User: My target is an RNA-binding S4 domain-containing protein from Sphingobacteriaceae, and my binder is a nanobody.

Target sequence: MQTFTLKGEFIQMIQLLKVMNWVEHGAMAQWVVEEGLVKYNGEVDLRKRLKVKVGDIVEFDGNKVKII

Starting nanobody: EVQLVESGGGLVQAGGSLRLFCAASGFTFDNYINSWLRQAPGKRREWVALISPSGSTPYADSVKDRFTISRDNAKNTVSLQMNSLKPEDTAIYFCARIDLRRPRGAPLRVDYWGQGTQVTVSS

In silico complex, binder last:
Amino acid sequence: MQTFTLKGEFIQMIQLLKVMNWVEHGAMAQWVVEEGLVKYNGEVDLRKRLKVKVGDIVEFDGNKVKII
Amino acid sequence: EVQLVESGGGLVQAGGSLRLFCAASGFTFDNYINSWLRQAPGKRREWVALISPSGSTPYADSVKDRFTISRDNAKNTVSLQMNSLKPEDTAIYFCARIDLRRPRGAPLRVDYWGQGTQVTVSS
Repeated sequence: MQTFTLKGEFIQMIQLLKVMNWVEHGAMAQWVVEEGLVKYNGEVDLRKRLKVKVGDIVEFDGNKVKII
Repeated sequence: EVQLVESGGGLVQAGGSLRLFCAASGFTFDNYINSWLRQAPGKRREWVALISPSGSTPYADSVKDRFTISRDNAKNTVSLQMNSLKPEDTAIYFCARIDLRRPRGAPLRVDYWGQGTQVTVSS
């Protein structure tokens, strides 16, 4: 499982998807969230501006990252 | 052979409209996202709009409410209607394809680009 070291209080979901290189650009990040393809702490979440924090787990299409 | 051919570019005055077309061949739209991107002189290529197989159409904030992407599956074309054009919209516009059948875990990315069509918006 990949890790991402957070440098602030949070990272927005769509920014995390881009930083992890799971999607190439912002339109793809928005699309995958809106289509229900992203899980936040085990559950599908449609909030593209969701604030992801230390301890959270995000999952897309077999990719999984823990925020540390 | 997969091909994407853009057309419809040209010179237009600020406030005007243009409609870009992307003729696709060698594939059908069923498992592909199509996107329009643009590159202004001296700038990085940036995304403009996307259309998914389900019809979802996210836009960049800079073009939201002015540009409309659409897809005609029967003609195998993607279009970009551009209204209320501004000089900052001046760029080469590229049609792009993203393959959704990629291996699980592989990143979503563009796999084919067109050659681009120039749009120039005069003040």

Where do they meet?

Reply: The site covers a helical stretch of the target, from Gly26 to Glu35, the preceding loop from Asn21 to His25, and a second segment from Phe60 to Asn63. The nanobody's CDR1 and CDR2 gather around target Trp31, framework Trp47 rests at the start of the helix, and CDR3 reaches across to both loop regions. Numbering is sequential along each chain and follows no antibody scheme. All structures and binding changes here are computed predictions, not measurements.

User: Does L108H+R109H make the nanobody stick better to the target?

Reply: No, it makes predicted binding worse. In the starting CDR3, Leu108 makes backbone hydrogen bonds with target Trp22 and Glu24 and nestles against Val23 and Phe60, while binder Arg109 lies against target Glu24. The variant has no reliable placement, and the effects of the two histidines cannot be separated. The starting design remains the current lead.

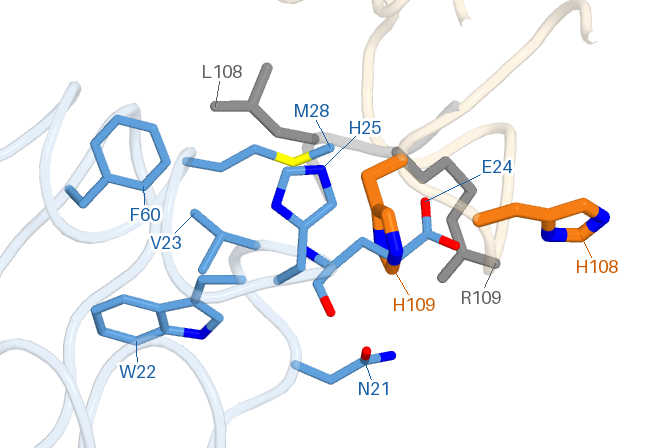
L108H+R109H is laid onto the earlier pose near target Trp22, Val23, Glu24 and Phe60, with old side chains gray, new ones orange and target residues blue. Here and below, any dashes link polar atoms that lie close in one sampled model; only those that persist from model to model count as bonds in the text.

User: Tell me if S52I compromises binding.

Reply: Yes, predicted binding is compromised. Ser52 in CDR2 touches target Trp31 and hydrogen bonds to it. Isoleucine removes the hydroxyl and adds branched bulk, which may crowd the tryptophan, though the variant's structure is too uncertain to show that.

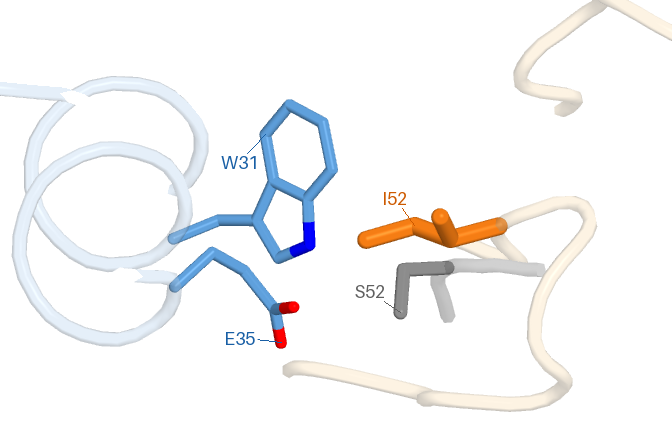
S52I is shown with target Trp31 and Glu35.

User: What happens to binding in the I33L+S56K variant?

Reply: It is predicted to go up, making this the current lead. In CDR1, Leu33 leans on target Trp31 as isoleucine does. In CDR2, Ser56 only grazes the helix, whereas Lys56 forms a salt bridge with target Glu35 and a hydrogen bond to the backbone of Glu34. A long, positive side chain reaching this acidic patch plausibly explains the gain, but Leu33 may contribute too.

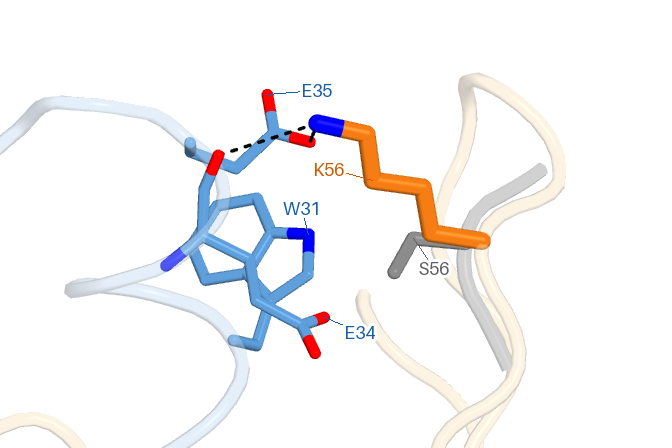
S56K is shown beside target Trp31, Glu34 and Glu35.

User: Tell me plainly whether P58Y helps or harms binding.

Reply: It helps, according to the prediction. Pro58 in CDR2 contacts only target Gln30; Tyr58 spreads across Gln30, Trp31 and Glu34 and hydrogen bonds to Glu34. Binder Leu50 loses contact with target Met28 and Trp31, and binder Lys56 sits less snugly against target Glu35, but a broad ring with a polar tip appears to outweigh those losses. Tyr58 joins the current lead.

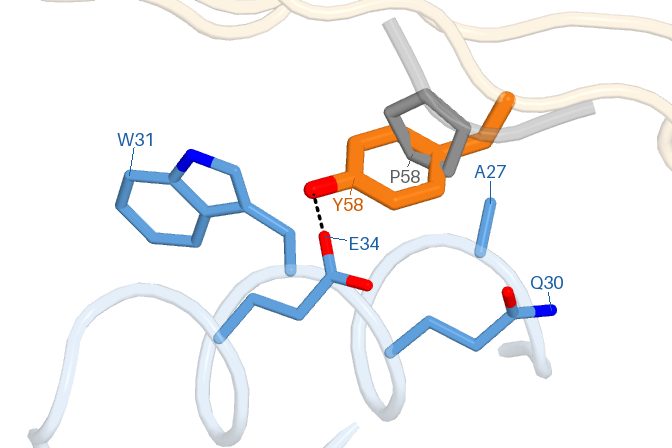
P58Y is shown with target Ala27, Gln30, Trp31 and Glu34.

User: Does P103N+P107L give a better grip on the target?

Reply: No, modelled binding is far worse. Both CDR3 prolines make only glancing contact, Pro103 with target Asp61 and Pro107 with target Asn21 and Trp22, so their contacts do not explain the drop. The variant cannot be placed with confidence. Proline restricts the backbone, and one or both may hold the loop in shape.

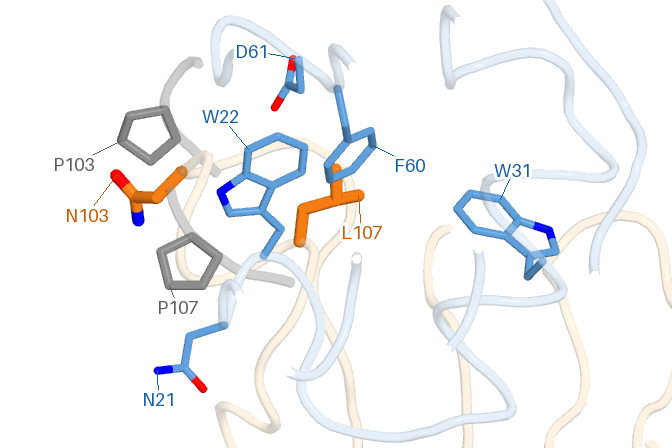
P103N+P107L is overlaid on the earlier pose with target Asn21, Trp22 and Asp61.

User: Tell me if L108H alone compromises binding.

Reply: Yes, severely, in the prediction. In the current lead, Leu108 sits among target Val23, Met28 and Trp31 while its backbone pairs with Trp22 and Glu24. With histidine, no dependable arrangement emerges. A polar, flat ring is probably a poor match for that hydrophobic patch.

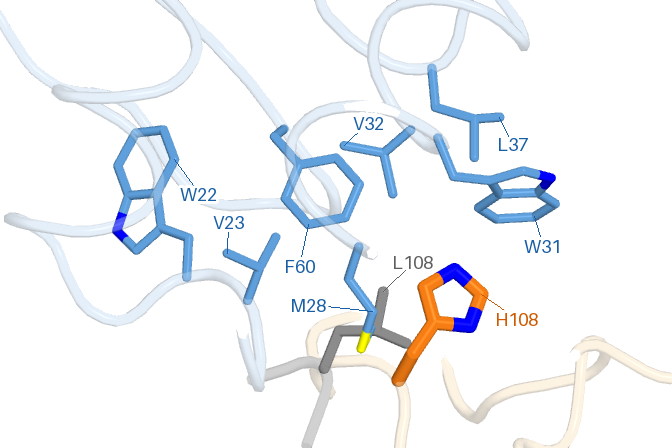
L108H is shown among target Trp22, Val23, Met28 and Trp31.

User: What happens to binding with G105Y+R109F?

Reply: It is expected to go down. The backbone of binder Gly105 hydrogen bonds with target Asp61 and Asn63. Tyr105 keeps part of that network and adds contact with target Gly62 and Asn63, but loses a bond to Asp61. Binder Phe109 retains target Glu24 and adds Val23, while binder Arg104 loses touch with target Gly62. The added surface may not repay a disturbed backbone fit or the loss of arginine's charge; either substitution could be responsible.

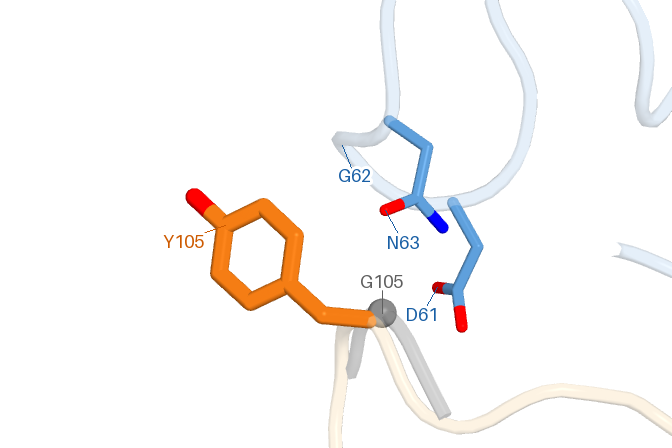
G105Y is shown with target Asp61, Gly62 and Asn63.

User: Plainly, does L33V+V110I help or harm?

Reply: It harms predicted binding greatly. Binder Val33 still touches target Trp31, and Ile110 in CDR3 keeps the backbone hydrogen bond to target Glu24. The shifts occur elsewhere: binder Tyr58 loses its hydrogen bond to target Glu34, binder Leu108 trades target Met28 for Phe60, and binder Leu50 regains target Trp31. Small size changes may unsettle the surrounding fit, though neither is isolated here.

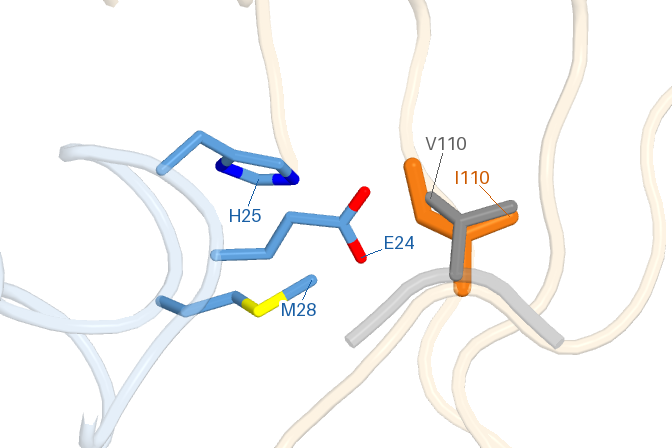
V110I is shown near target Glu24, His25 and Met28.

User: Does S35Y+P107D make the nanobody hold on better?

Reply: No, computed binding is much worse, and the complex becomes uncertain. Ser35 in CDR1 just brushes target His25, as binder Pro107 does target Asn21 and Trp22. Tyrosine may be too large for its space, or replacing the proline may loosen CDR3.

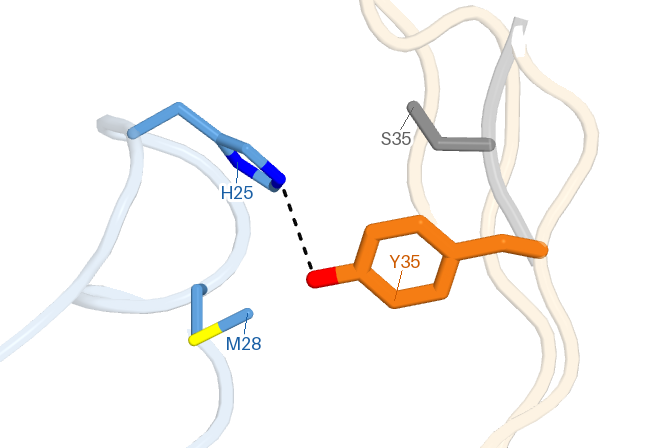
S35Y is shown with target His25 and Met28.

User: Tell me if S52T compromises binding.

Reply: Yes, it weakens in the prediction. Binder Thr52 contacts target Trp31 just as serine does, and binder Lys56 even gains a salt bridge with target Glu34, so the contacts do not explain the loss. Taken with isoleucine, it suggests little room for a branched side chain here.

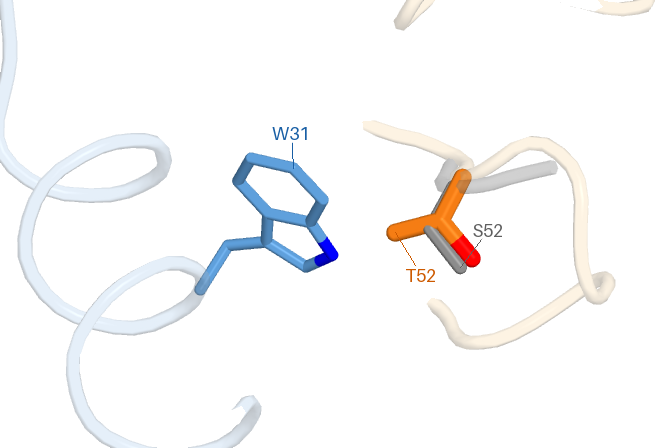
S52T is shown beside target Trp31.

User: What happens to binding in the R104K variant?

Reply: It is predicted to stay about where it is. Lys104 in CDR3 rests against target Asp61 and Gly62, as arginine does. Both are long and positive, which probably makes them interchangeable here. The current lead keeps Arg104.

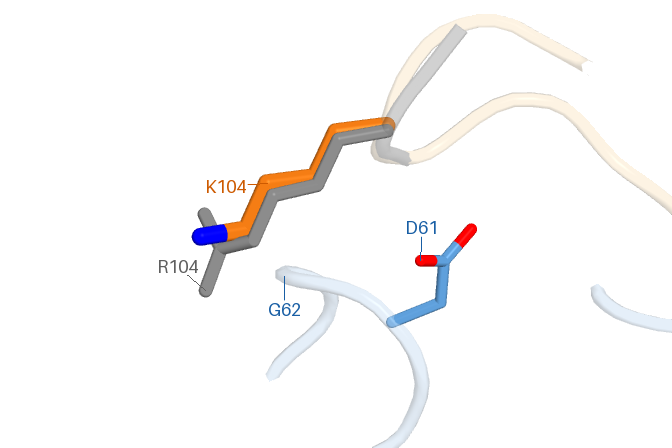
R104K is shown with target Asp61 and Gly62.

User: Tell me plainly whether S52E helps or harms.

Reply: It harms modelled binding badly. Binder Ser52 fits against target Trp31, while the glutamate variant has no trustworthy placement. All three replacements are larger than serine, which points to crowding, and glutamate may also be repelled by nearby target Glu35.

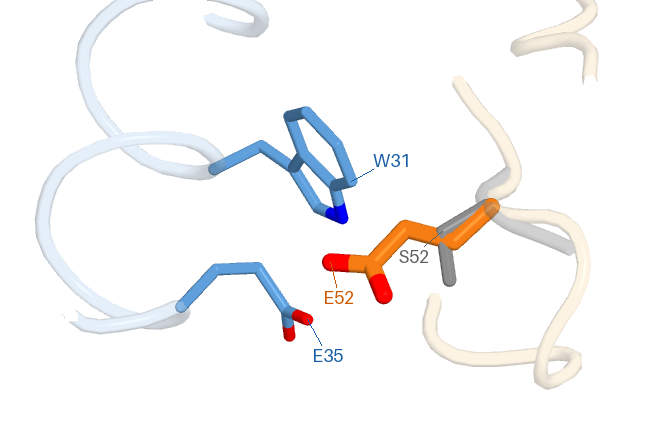
S52E is laid onto the earlier pose beside target Trp31 and Glu35.

User: Does Y58R+V110T improve the hold on the target?

Reply: No, predicted binding falls sharply. In the current lead, Tyr58 covers target Gln30, Trp31 and Glu34, and the backbone of binder Val110 bonds to target Glu24. The new contacts cannot be read reliably. Losing the aromatic ring is a plausible cause, even though arginine's charge might suit Glu34, but the threonine cannot be excluded.

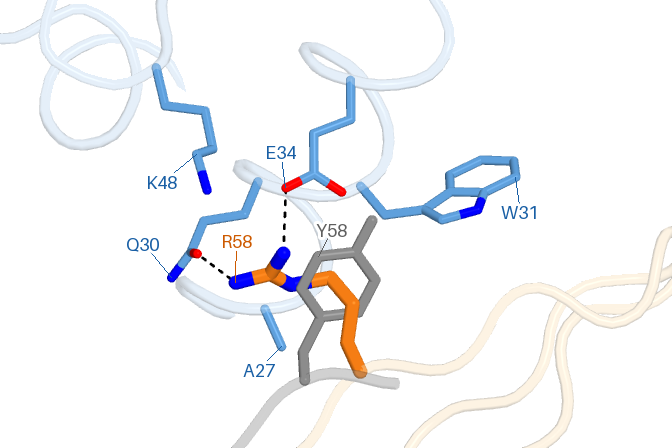
Y58R is shown with target Gln30, Trp31, Glu34 and Lys48.

User: Tell me if L108R compromises binding.

Reply: Yes, a large loss is predicted, with no settled binding position. The substitution puts a charge where binder Leu108 meets target Val23, Met28 and Trp31. Burying charge among nonpolar groups is costly, so this agrees with histidine in suggesting that the position needs a hydrophobic side chain.

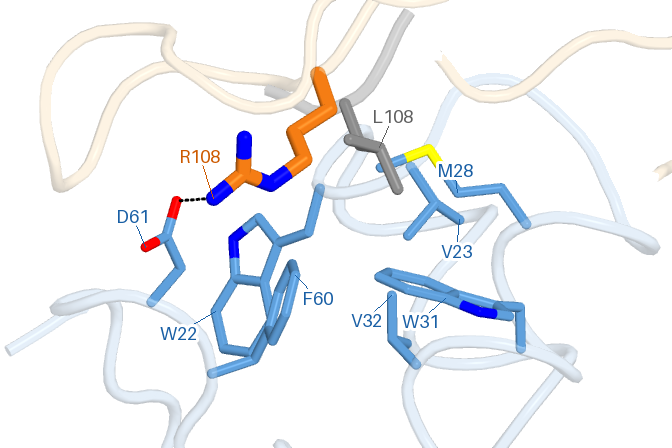
L108R is shown among target Val23, Met28, Trp31 and Phe60.

User: What happens to binding with L33V+Y58F?

Reply: It is expected to drop steeply. Binder Val33 still meets target Trp31, and binder Leu50 regains it. Binder Phe58 covers the same target residues as tyrosine but lacks the hydroxyl that bonds to Glu34. This variant and L33V+V110I share both the shorter residue at 33 and the loss of that bond, so either or both could matter.

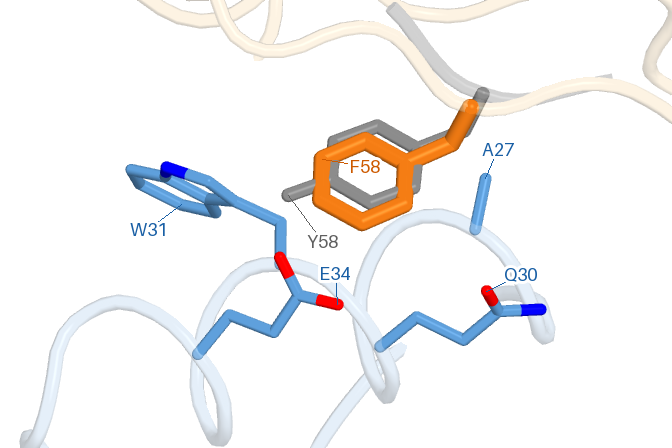
Y58F is shown beside target Ala27, Gln30, Trp31 and Glu34.

User: Does L50Y+L108K help or harm?

Reply: It harms computed binding heavily, leaving no credible arrangement. Leu50 in CDR2 lies against target Ala27, where tyrosine may be too bulky. Binder Lys108 would bring charge to leucine's hydrophobic patch, echoing the arginine result, although this pair does not isolate it.

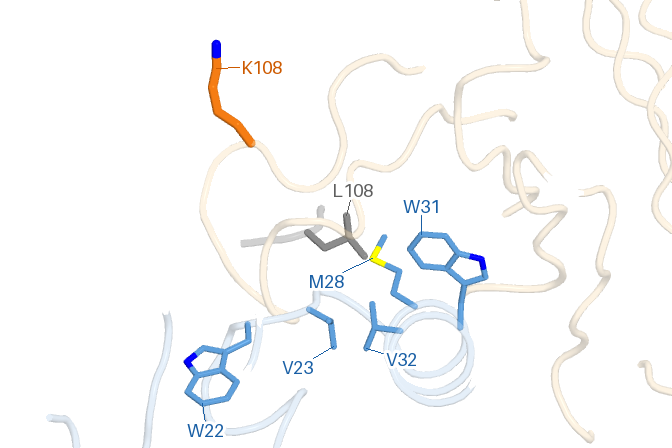
L108K is overlaid on the earlier pose with target Trp22, Val23, Met28 and Trp31.

User: Does G105D+A106D make the nanobody stick better?

Reply: No, it makes predicted binding far worse. Binder Gly105 bonds through its backbone to target Asp61 and Asn63, and binder Ala106 skims Asp61. The variant's placement is unresolved. The new aspartates probably repel Asp61, and losing glycine's flexibility may also strain the loop.

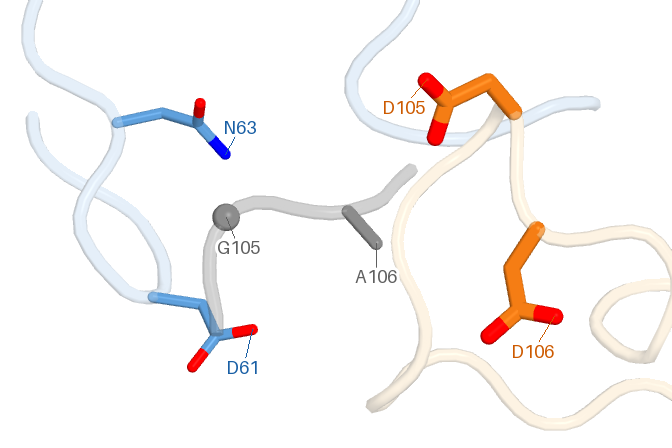
G105D+A106D is laid onto the earlier pose near target Asp61 and Asn63.

User: Tell me if V110N+D111N compromises binding.

Reply: It doesn't; it strengthens predicted binding and becomes the current lead. Binder Val110 holds target Glu24 only through its backbone, whereas Asn110 adds a side-chain hydrogen bond and close contact. Target Met28 now touches binder Leu50 instead of Ile98. Binder position 111 has no consistent contact before or after, but removing a negative charge near an acidic site could help, so the credit may be shared.

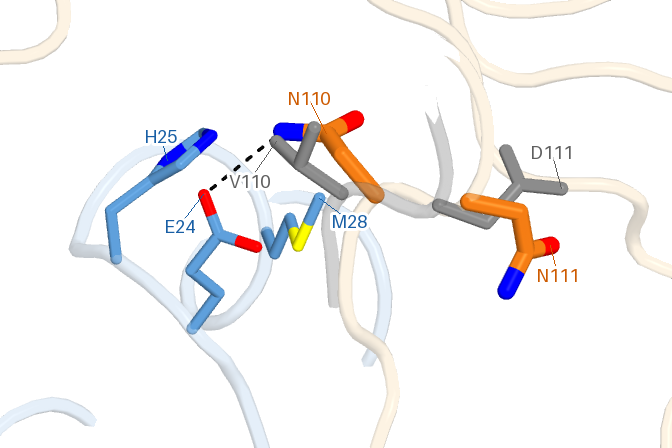
V110N+D111N is shown with target Glu24, His25 and Met28.

User: What happens to binding in the R104Y+R109H variant?

Reply: It is predicted to rise, and both substitutions enter the current lead. Binder Tyr104 keeps arginine's contacts with target Asp61 and Gly62 and adds a hydrogen bond to the Gly62 backbone. Binder His109 keeps target Glu24, adds Val23, and hydrogen bonds to the backbone and side chain of Asn21. Binder Pro107 settles against target Trp22, while binder Leu50 loses target Met28. The new hydrogen bonds may explain the gain, with neither substitution isolated. The result also suggests that His108 is the main problem in L108H+R109H.

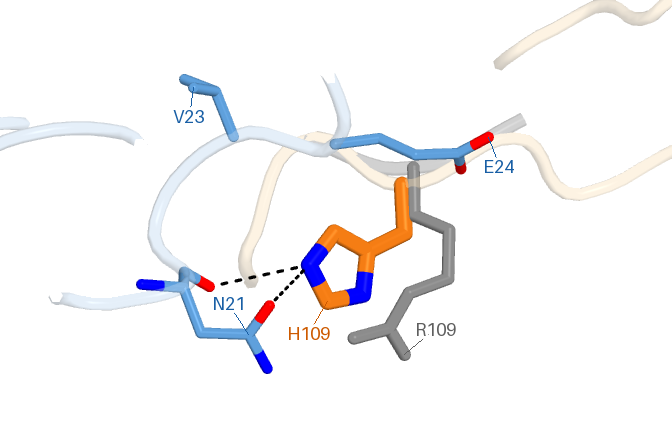
R109H is shown beside target Asn21, Val23 and Glu24.

User: Which design comes out best overall?

Reply: The one carrying I33L+S56K+P58Y+R104Y+R109H+V110N+D111N. Its predicted binding is far better than the starting nanobody's, and its interface is modelled with confidence.

Final sequence: EVQLVESGGGLVQAGGSLRLFCAASGFTFDNYLNSWLRQAPGKRREWVALISPSGKTYYADSVKDRFTISRDNAKNTVSLQMNSLKPEDTAIYFCARIDLRRPYGAPLHNNYWGQGTQVTVSS

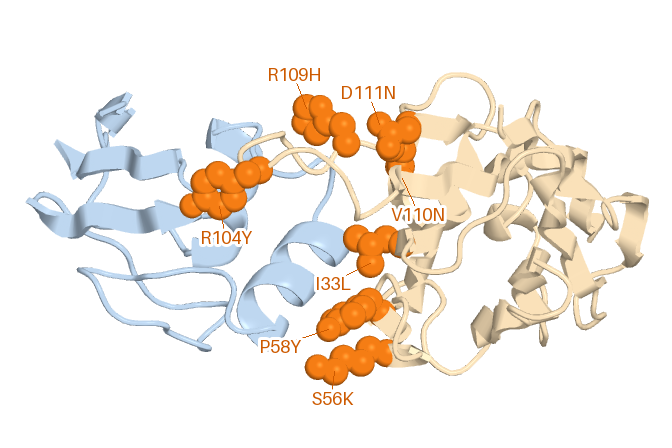
The whole final complex shows the target in pale blue and the nanobody in pale orange, with side chains that differ from the start as orange spheres.

User: So what does this target want from a binder?

Reply: The predictions favor a close, largely hydrophobic fit around target Trp31, supplied by binder Leu33, Tyr58, Leu100 and Leu108, with a small serine at 52. Single substitutions give the clearest support to Ser52, Tyr58 and Leu108. Binder Trp47 and Leu50 cover the start of the helix.

Around that core, they favor partners for the target's acidic residues: binder Tyr58 for Glu34, Lys56 for Glu35, Arg102 for Asp61 and Asn110 for Glu24. CDR3 fastens to both target loops through the backbone at Gly105 and Leu108, and rings that can hydrogen bond at 104 and 109 are favored as a pair.

They disfavor larger residues at binder position 52 and polar or charged ones at 108. With less certainty, because the evidence comes from paired substitutions, they also disfavor valine at 33, losing the Tyr58 hydroxyl, replacing Gly105 or the CDR3 prolines, and placing acidic side chains beside target Asp61.